Researcher: The target is RNA polymerase sigma-35 factor from Bacillota: MLLSDVLGTENDEIYKIIEEEIDKNLLFMALDKLSDREKQIMELRFGLSTRGNEKTQKEVANILGISQSYISRLEKKIISRLKKEMKKFV

The starting minibinder is: SKSEEELVEEIREFVKERAKKYGVPEKEAEALEKVALEVLKEKGYNAKGIMYAKLITKTYINYNYGKDR

Predicted complex (target, then binder):
């Protein structure tokens, strides 16, 4: 058993713990950075209030007069962070 | 007002029901549930935390298993 094997194992475990904490914090930061308008976009998109059914990105864009590509980028950012955080539980 | 445990159970049931509806594999649904509960805890055991936990659940399931984005 090499000394480098023991040290490498401990370092890998430490980096995994730090990476998992970073991924969790990045998810929370992405949610915190949602403006009040972006929260309204997502609430309308997914029917999160008592006001109705889910709508497509295109429908929300038309209702609010904003670009569909903006809504898509917003959702992709959240999804990317969600997938990274979910890895620690799979 | 609802207790912390009641809100946790509300989110567990929400994730499981939606995952079943969209055919999300059980292990993936369990991972999503755990992340949704992390979000609930971070944002608070209140209406705000519920909103965020449901937001990330719907966003994930709709993106990966929904018919239209």
């Amino acid at each position: 058993m090499l000394l480098s094997d023991v040290l490498g194992t401990e370092n890998d475990e430490i980096y995994k713990i730090i990476e998992e904490e970073i991924d969790k914090n990045l998810l929370f930061m992405a949610l915190d950075k949602l403006s009040d308008r972006e929260k309204q976009i997502m609430e309308l998109r997914f029917g999160l209030s008592t006001r109705g059914n889910e709508k497509t990105q295109k429908e929300v864009a038309n209702i609010l007069g904003i670009s569909q590509s903006y809504i898509s980028r917003l959702e992709k950012k959240i999804i990317s962070r969600l997938k990274k955080e979910m890895k620690k539980f799979v | 007002s609802k207790s912390e445990e009641e809100l946790v159970e509300e989110i567990r049931e929400f994730v499981k029901e939606r995952a079943k509806k969209y055919g999300v594999p059980e292990k993936e649904a369990e991972a999503l549930e755990k992340v949704a509960l992390e979000v609930l805890k971070e944002k608070g055991y209140n209406a705000k935390g519920i909103m965020y936990a449901k937001l990330i659940t719907k966003t994930y399931i709709n993106y990966n298993y929904g018919k239209d984005r």

Modeller: All structures and binding effects here are computed rather than measured, so they may be mistaken.

Researcher: The first candidate puts Glu38Met and Tyr63Phe into the binder. Glu38 forms a salt bridge with target Lys88, touches Phe89 and sits near the like-charged Glu85, while Tyr63 rests on target Ile79. What happens?

Modeller: It comes out behind in the prediction, so the starting design remains the baseline. Met38 touches target Lys24, Phe28 and Phe89, and Phe63 touches target Lys76 and Ile79. The lost salt bridge may outweigh the added packing.

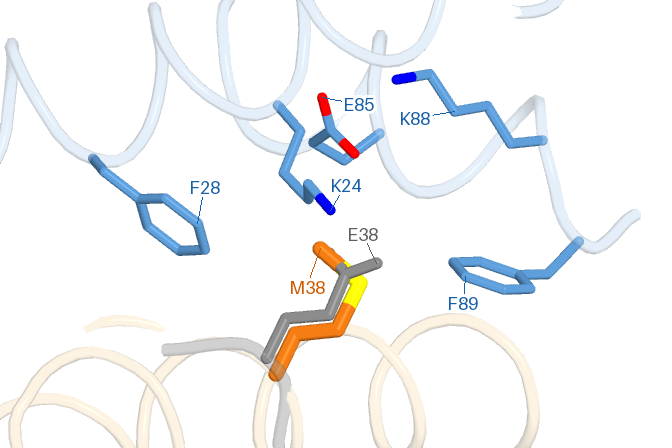
Glu38Met near target Glu85, Lys88 and Phe89, with the old side chain gray, the new one orange and target residues blue. In every panel, a dashed line is a polar contact in that particular model; only those that persist from model to model count as bonds in the text.

Researcher: What about Arg18Asn with Ile56Met? Arg18, in the binder's first helix, pairs with target Glu54. Ile56, in the third, lies against target Leu31 and Leu82.

Modeller: The modelled interaction gets much weaker, and no reliable bound arrangement emerges. Losing the charge pair or disturbing the fit between the leucines could be responsible.

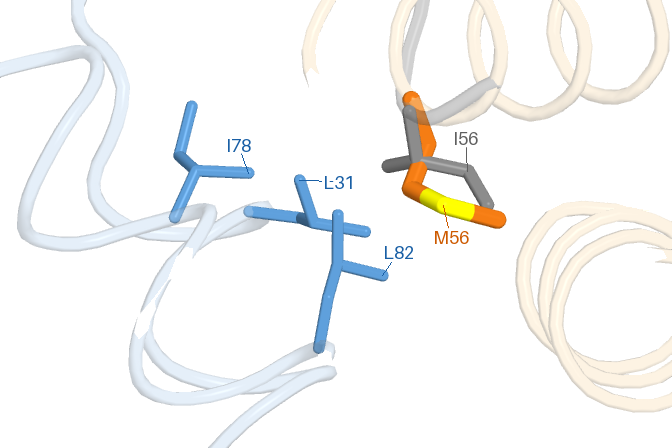
Ile56Met, overlaid on the baseline pose, beside target Leu31, Ile78 and Leu82.

Researcher: And Lys58Met with Tyr63Ile? Lys58 touches target Phe46, hydrogen-bonds to its backbone and pairs with Glu54. Tyr63 contacts target Ile79.

Modeller: This pair falls behind in the prediction. The binder sits differently, with Ile63 on target Lys83 and Met86. Met58 still touches target Phe46, but lacks the charged amine behind both polar bonds, a plausible cost.

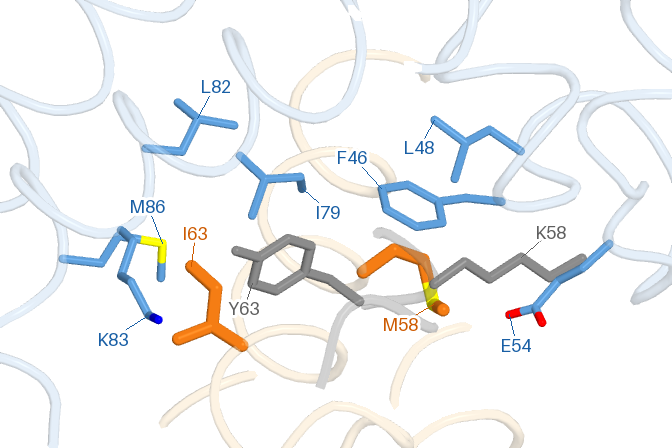
Lys58Met and Tyr63Ile with target Phe46, Glu54, Ile79, Lys83 and Met86.

Researcher: Suppose Tyr63Phe, next to target Ile79, comes with Thr59Ser. Thr59 sits among target Phe46, Glu75, Ile78 and Ile79.

Modeller: The prediction is about level, and the baseline stays. Ser59 keeps only target Phe46, while Phe63 again adds target Lys76. A loss and a gain may cancel, or neither may matter much.

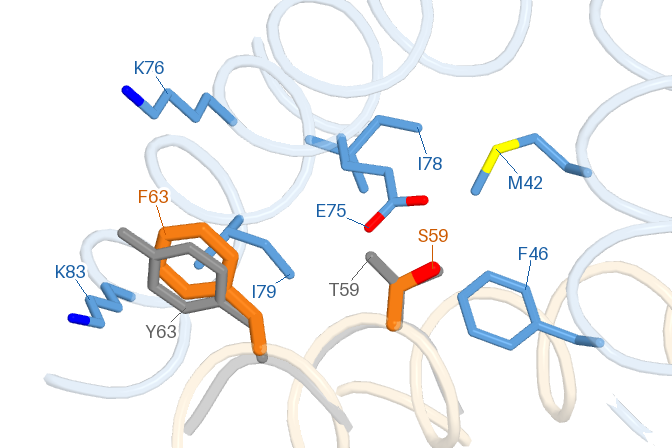
Thr59Ser and Tyr63Phe near target Phe46, Lys76 and Ile79.

Researcher: How do Met51Tyr and Ile56Leu fare? Both are in the third helix, where Met51 touches target Leu48, and Ile56 touches target Leu31 and Leu82.

Modeller: They come out ahead in the prediction, and both enter the baseline. Tyr51 adds target Glu43, and Leu56 adds target Leu27. The binder's second helix also gains packing against target Leu82 and Phe28. A broad ring and a differently branched side chain probably fill the interface better, though their contributions can't be separated.

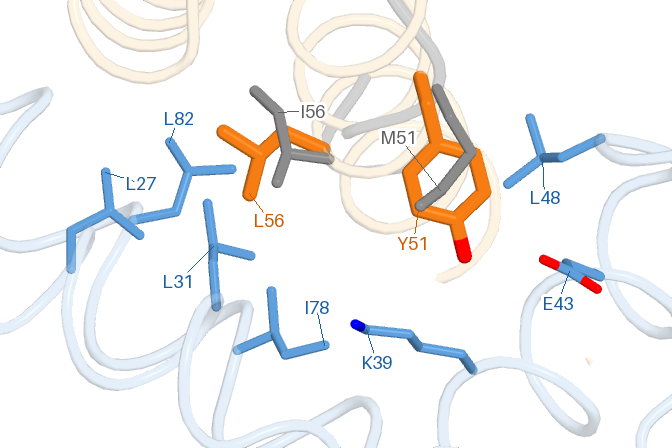
Met51Tyr and Ile56Leu among target Leu27, Leu31, Glu43, Leu48 and Leu82.

Researcher: From there, what do Glu38Ala and Tyr51Arg do? Glu38 engages target Lys88 and Phe89, and Tyr51 lies on target Glu43 and Leu48.

Modeller: They leave the modelled interaction far weaker, and the binder can't be placed with confidence. Alanine cannot form the salt bridge, and arginine may be a poor replacement for an aromatic face.

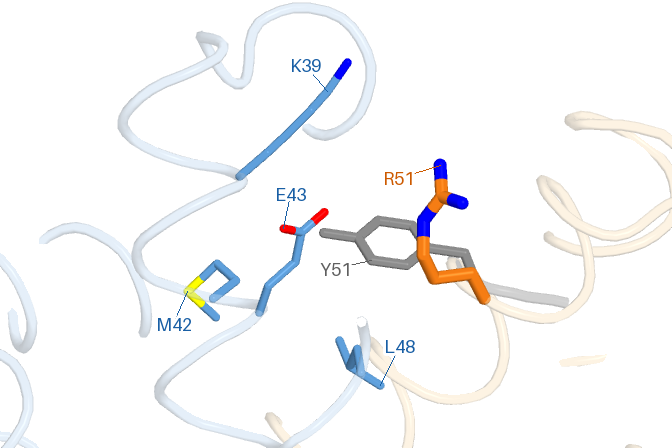
Tyr51Arg, superimposed on the baseline pose, near target Lys39, Glu43 and Leu48.

Researcher: Take Glu28Ile and Val35Glu, in the second helix. Glu28 only grazes target Met86, whereas Val35 nestles among target Leu82, Glu85, Met86 and Phe89.

Modeller: That candidate lands far behind in the prediction, with no dependable pose. I suspect Val35Glu, which would push a negative charge into a mostly nonpolar patch beside target Glu85.

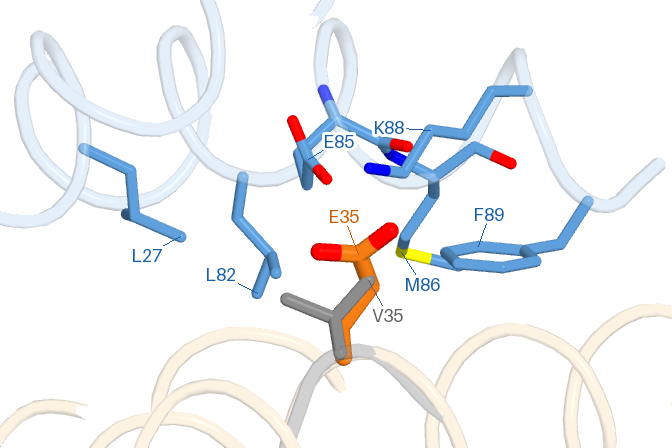
Val35Glu, placed on the baseline pose, amid target Leu82, Glu85, Met86 and Phe89.

Researcher: What of Arg18Met and Val39Leu? Arg18 has its salt bridge to target Glu54, and binder Val39 contacts target Phe28 and Leu31.

Modeller: The modelled interaction weakens sharply. Met18 makes no lasting target contact. Binder Leu39 keeps the same partners, but binder Lys43 and Leu56 both lose target Leu31. The missing salt bridge and crowding by the larger leucine may each contribute.

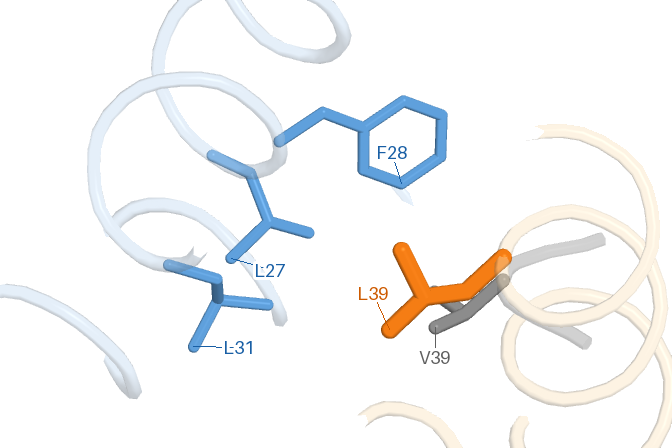
Val39Leu beside target Leu27, Phe28 and Leu31.

Researcher: And Leu7Ile with Thr59Ile? Leu7, in the first helix, has no stable contact with the target. Thr59 currently touches target Phe46, Glu75 and Ile79.

Modeller: The modelled interaction gets stronger, making this the baseline. Ile59 meets target Met42, Phe46, Ile78 and Ile79, and binder Asn64 gains a hydrogen bond to target Lys83. Swapping a hydroxyl for hydrocarbon plausibly suits this greasy patch. Ile7 stays out of the interface, although it could help indirectly.

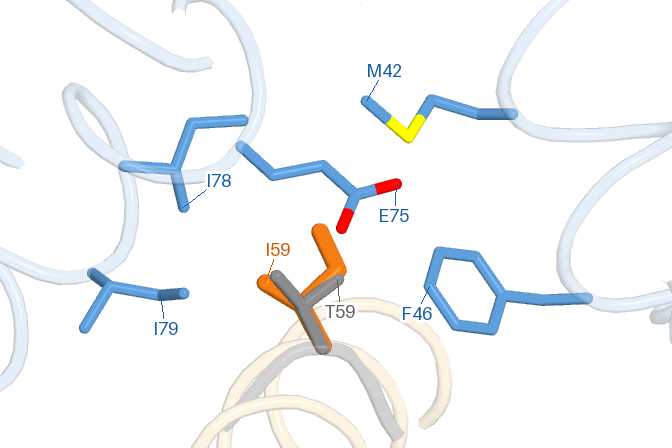
Thr59Ile among target Met42, Phe46, Ile78 and Ile79.

Researcher: Consider Arg18Lys with Tyr51Lys. Arg18 pairs with target Glu54, while Tyr51 covers target Glu43 and Leu48.

Modeller: In the prediction, it comes out far behind. Lys18 doesn't hold target Glu54 despite keeping the charge, so arginine's reach may matter. Lys51 forms a salt bridge with target Glu43 but leaves Leu48, possibly a poor trade.

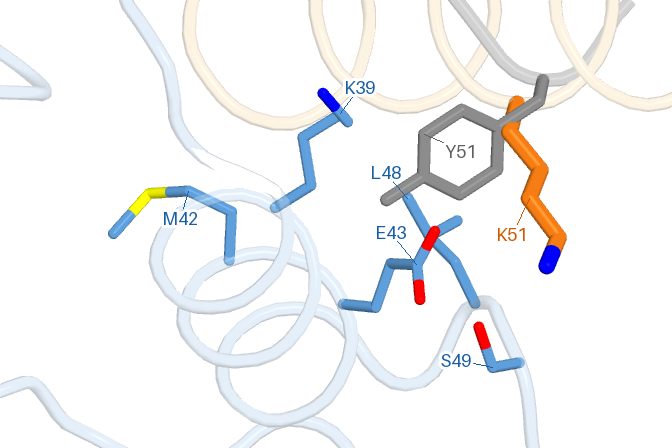
Tyr51Lys near target Lys39, Glu43 and Leu48.

Researcher: How about Tyr51Met and Tyr52Asp? Tyr51 has those same partners, and its neighbour Tyr52 leans on target Leu31.

Modeller: The result is a much weaker modelled interaction. Met51 retains only target Glu43. Asp52 pairs with target Lys39 but lies near the like-charged Asp32, and binder Glu38 loses its salt bridge. The new charge pair apparently can't make up for removing both rings.

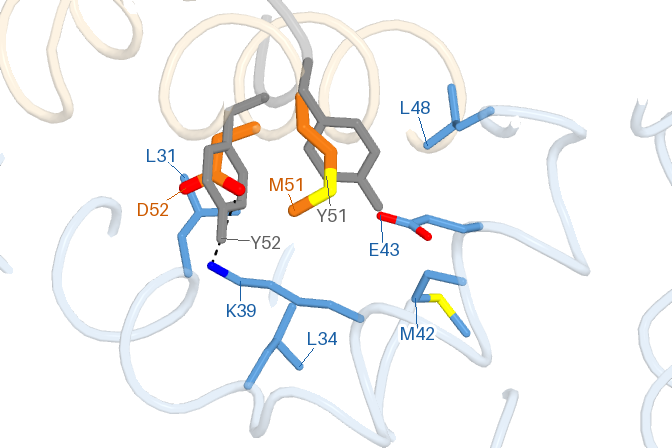
Tyr51Met and Tyr52Asp with target Leu31, Lys39, Glu43 and Leu48.

Researcher: What happens with Glu28Tyr and Tyr51Trp? Glu28 just brushes target Met86, and Tyr51 still rests on target Glu43 and Leu48.

Modeller: This candidate comes out far ahead in the prediction and becomes the baseline. Trp51 spreads across target Lys39, Met42, Glu43 and Leu48 and hydrogen-bonds to Glu43. Binder Tyr28 and Lys27 both reach target Val90. Tryptophan's large ring and NH donor seem well matched to a partly nonpolar, partly charged surface, but either substitution could drive the gain.

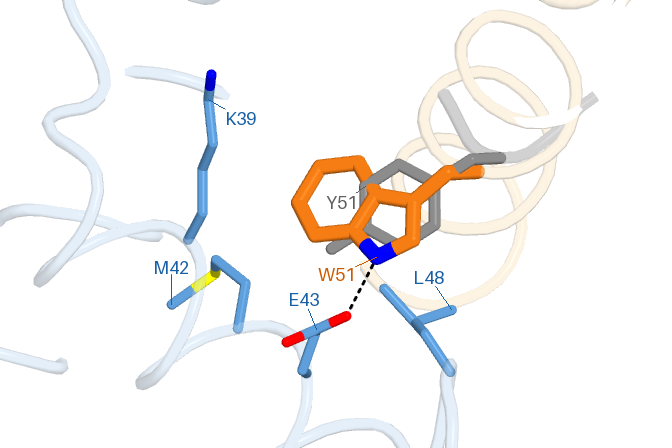
Tyr51Trp against target Lys39, Met42, Glu43 and Leu48.

Researcher: Next come Tyr52Met and Ile59Leu. Tyr52 touches target Leu31, and Ile59 now touches target Phe46, Glu75, Ile78 and Ile79.

Modeller: The modelled interaction is essentially unchanged, and neither is carried forward. Both new residues keep their predecessors' partners, suggesting that these positions accept more than one hydrophobic shape.

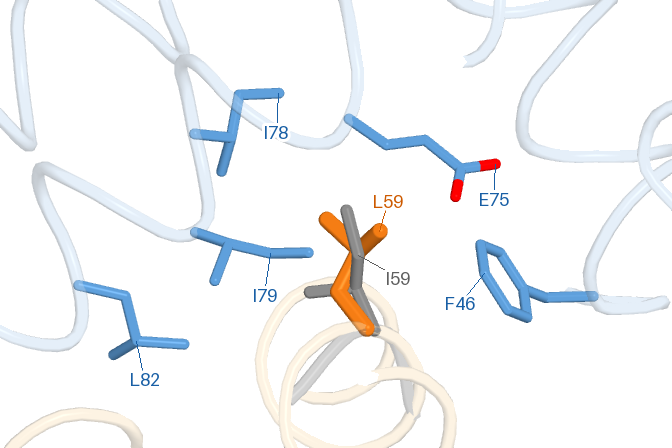
Ile59Leu beside target Phe46, Glu75, Ile78 and Ile79.

Researcher: And Glu38Asp with Lys58Glu? Glu38 contacts target Lys88 and Phe89, while Lys58 bonds to target Glu54 and the Phe46 backbone.

Modeller: The prediction puts it far behind. The pose changes, leaving Asp38 hydrogen-bonded to target Tyr15 and close to the like-charged Glu19. Glu58 keeps only its packing with target Phe46. Reversing the charge beside target Glu54 could disfavor the old arrangement, as could aspartate's shorter reach.

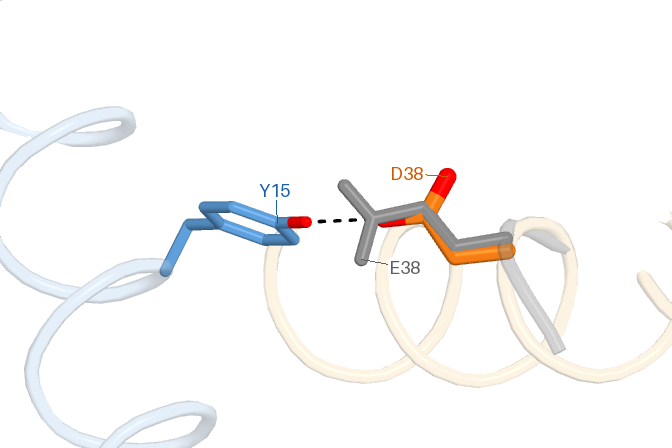
Glu38Asp near target Tyr15, with the baseline binder overlaid on the new pose.

Researcher: What do Lys34Leu and Trp51Leu give? Binder Lys34 lies along target Phe89, and Trp51 spans target Lys39, Met42, Glu43 and Leu48.

Modeller: A far weaker modelled interaction. Binder Leu34 merely skims target Tyr15. Leu51 touches target Met42, Glu43 and Phe46 but gives up Lys39, Leu48 and the hydrogen bond. Being hydrophobic may not be enough at position 51.

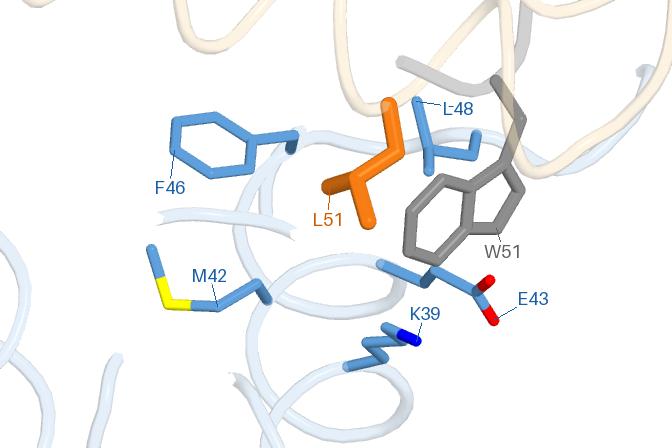
Trp51Leu among target Lys39, Met42, Glu43, Phe46 and Leu48.

Researcher: How does Ala31Val with Glu42Leu do? In the binder's second helix, Ala31 faces target Met86 and Phe89, and Glu42 touches target Phe28.

Modeller: It drops far behind in the prediction. Both positions keep their partners, yet binder Leu32 and Val35 lose target Leu82, and binder Lys34 loses target Phe89. Valine's extra bulk may prop the helices apart.

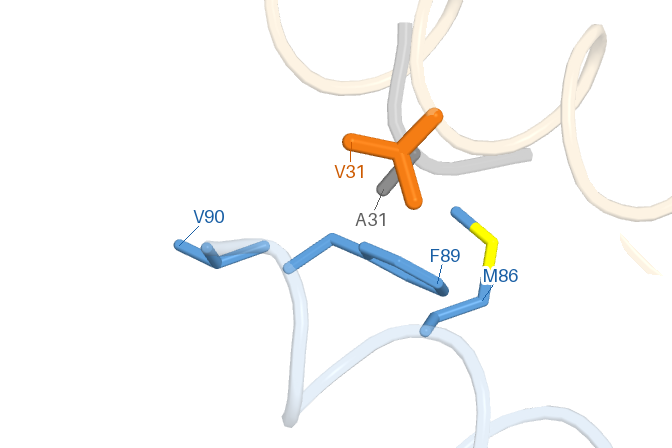
Ala31Val facing target Met86, Phe89 and Val90.

Researcher: And Ala31Leu with Leu55Phe? Ala31 has those same partners, and Leu55, in the third helix, sits on target Met42, Phe46 and Leu48.

Modeller: Here the modelled interaction gets much weaker. Phe55 adds target Leu31 and Ile78, but the binder's new Leu31 scarcely reaches target Val90, and binder Glu38 loses its salt bridge. Oversized side chains may unsettle the surrounding fit even while adding contacts.

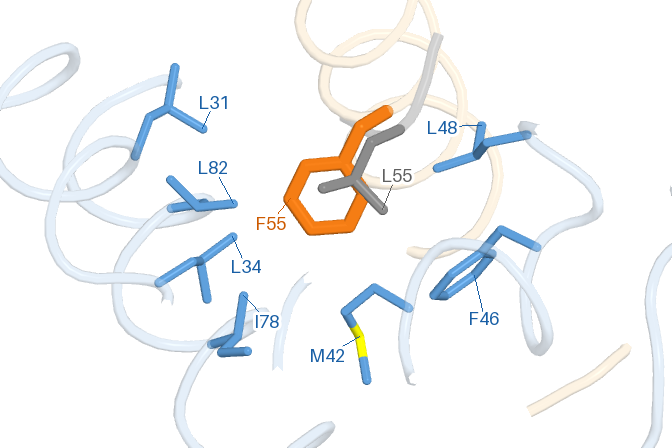
Leu55Phe amid target Leu31, Met42, Phe46, Leu48 and Ile78.

Researcher: What about Leu32Met and Leu55Gly? Binder Leu32 touches target Leu82 and Met86, and Leu55 touches target Met42, Phe46 and Leu48.

Modeller: Together they come out far behind in the prediction. Met32 keeps its partners, but Gly55 has only a faint contact with target Leu48, and binder Trp51 loses target Met42. Glycine probably leaves a cavity and may destabilize the helix.

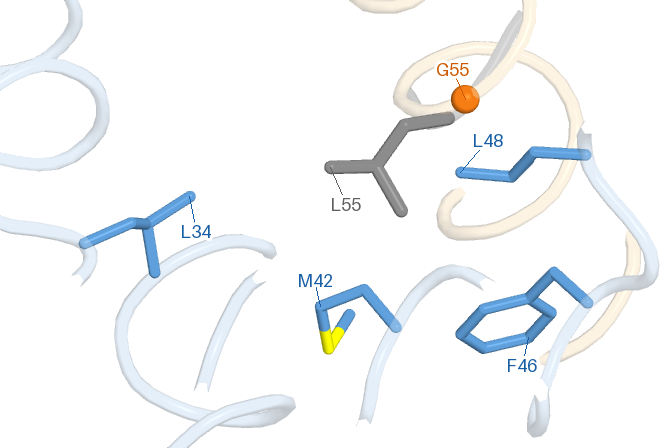
Leu55Gly beside target Met42, Phe46 and Leu48.

Researcher: How do Glu38Gln and Lys43Tyr compare? Glu38 pairs with target Lys88, touches Phe89 and lies near Glu85. Binder Lys43 pairs with target Asp32.

Modeller: They roughly tie with the baseline in the prediction, so it stands. Gln38 hydrogen-bonds to target Glu85 and keeps Phe89. Tyr43 touches target Leu31 and hydrogen-bonds to Asp32 and the Phe28 backbone. These contacts may compensate for the lost salt bridges.

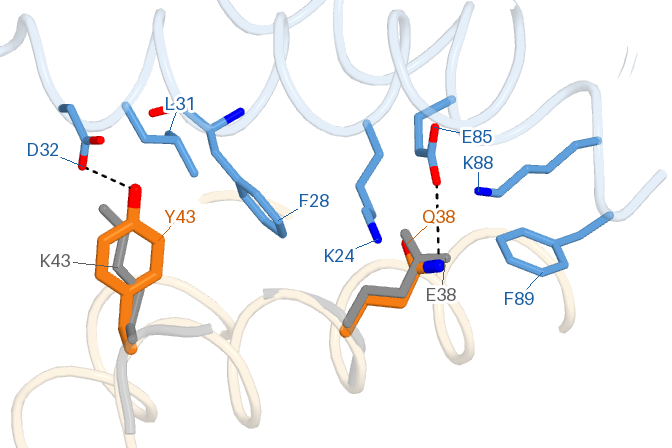
Glu38Gln and Lys43Tyr with target Phe28, Leu31, Asp32, Glu85, Lys88 and Phe89.

Researcher: Which design is best overall?

Modeller: The one carrying Leu7Ile, Glu28Tyr, Met51Trp, Ile56Leu and Thr59Ile. It comes out far ahead of the start in the prediction, with a confidently modelled interface: SKSEEEIVEEIREFVKERAKKYGVPEKYAEALEKVALEVLKEKGYNAKGIWYAKLLTKIYINYNYGKDR

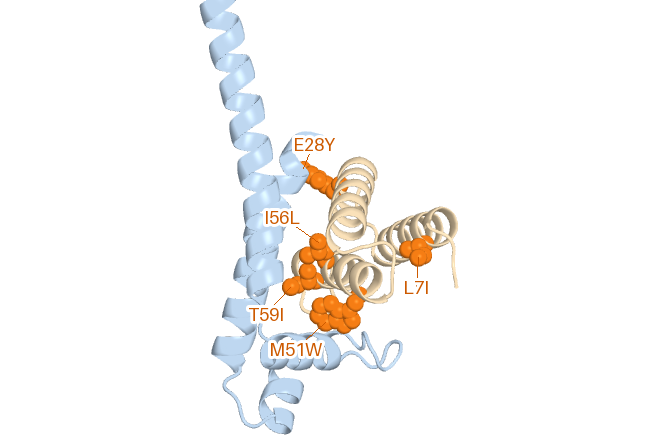
The final complex, with the target pale blue, the binder pale orange and side chains that differ from the start as orange spheres.

Researcher: So what does this target want from a binder?

Modeller: The predictions favor close hydrophobic packing from the second and third helices, edged by polar contacts. Because substitutions come in pairs, each position's preference is an inference.

On the binder's third helix, they favor a large aromatic at 51, especially tryptophan, over target Met42, Glu43 and Leu48. Leucine suits binder positions 55 and 56, isoleucine or leucine suits 59, and tyrosine or methionine suits 52. On the second helix, compact Ala31, Val35 and Val39 fit against target Met86, Phe89 and Phe28, and binder Tyr28 may help by reaching target Val90.

At the edges, the predictions favor binder Arg18 and Lys58 beside target Glu54. Binder position 38 appears to need a polar side chain as long as glutamate or glutamine. They argue against extra bulk at binder positions 31 and 39, acids at 35, 52 and 58, glycine or phenylalanine at 55, and trading the ring at 51 for a charged or aliphatic side chain.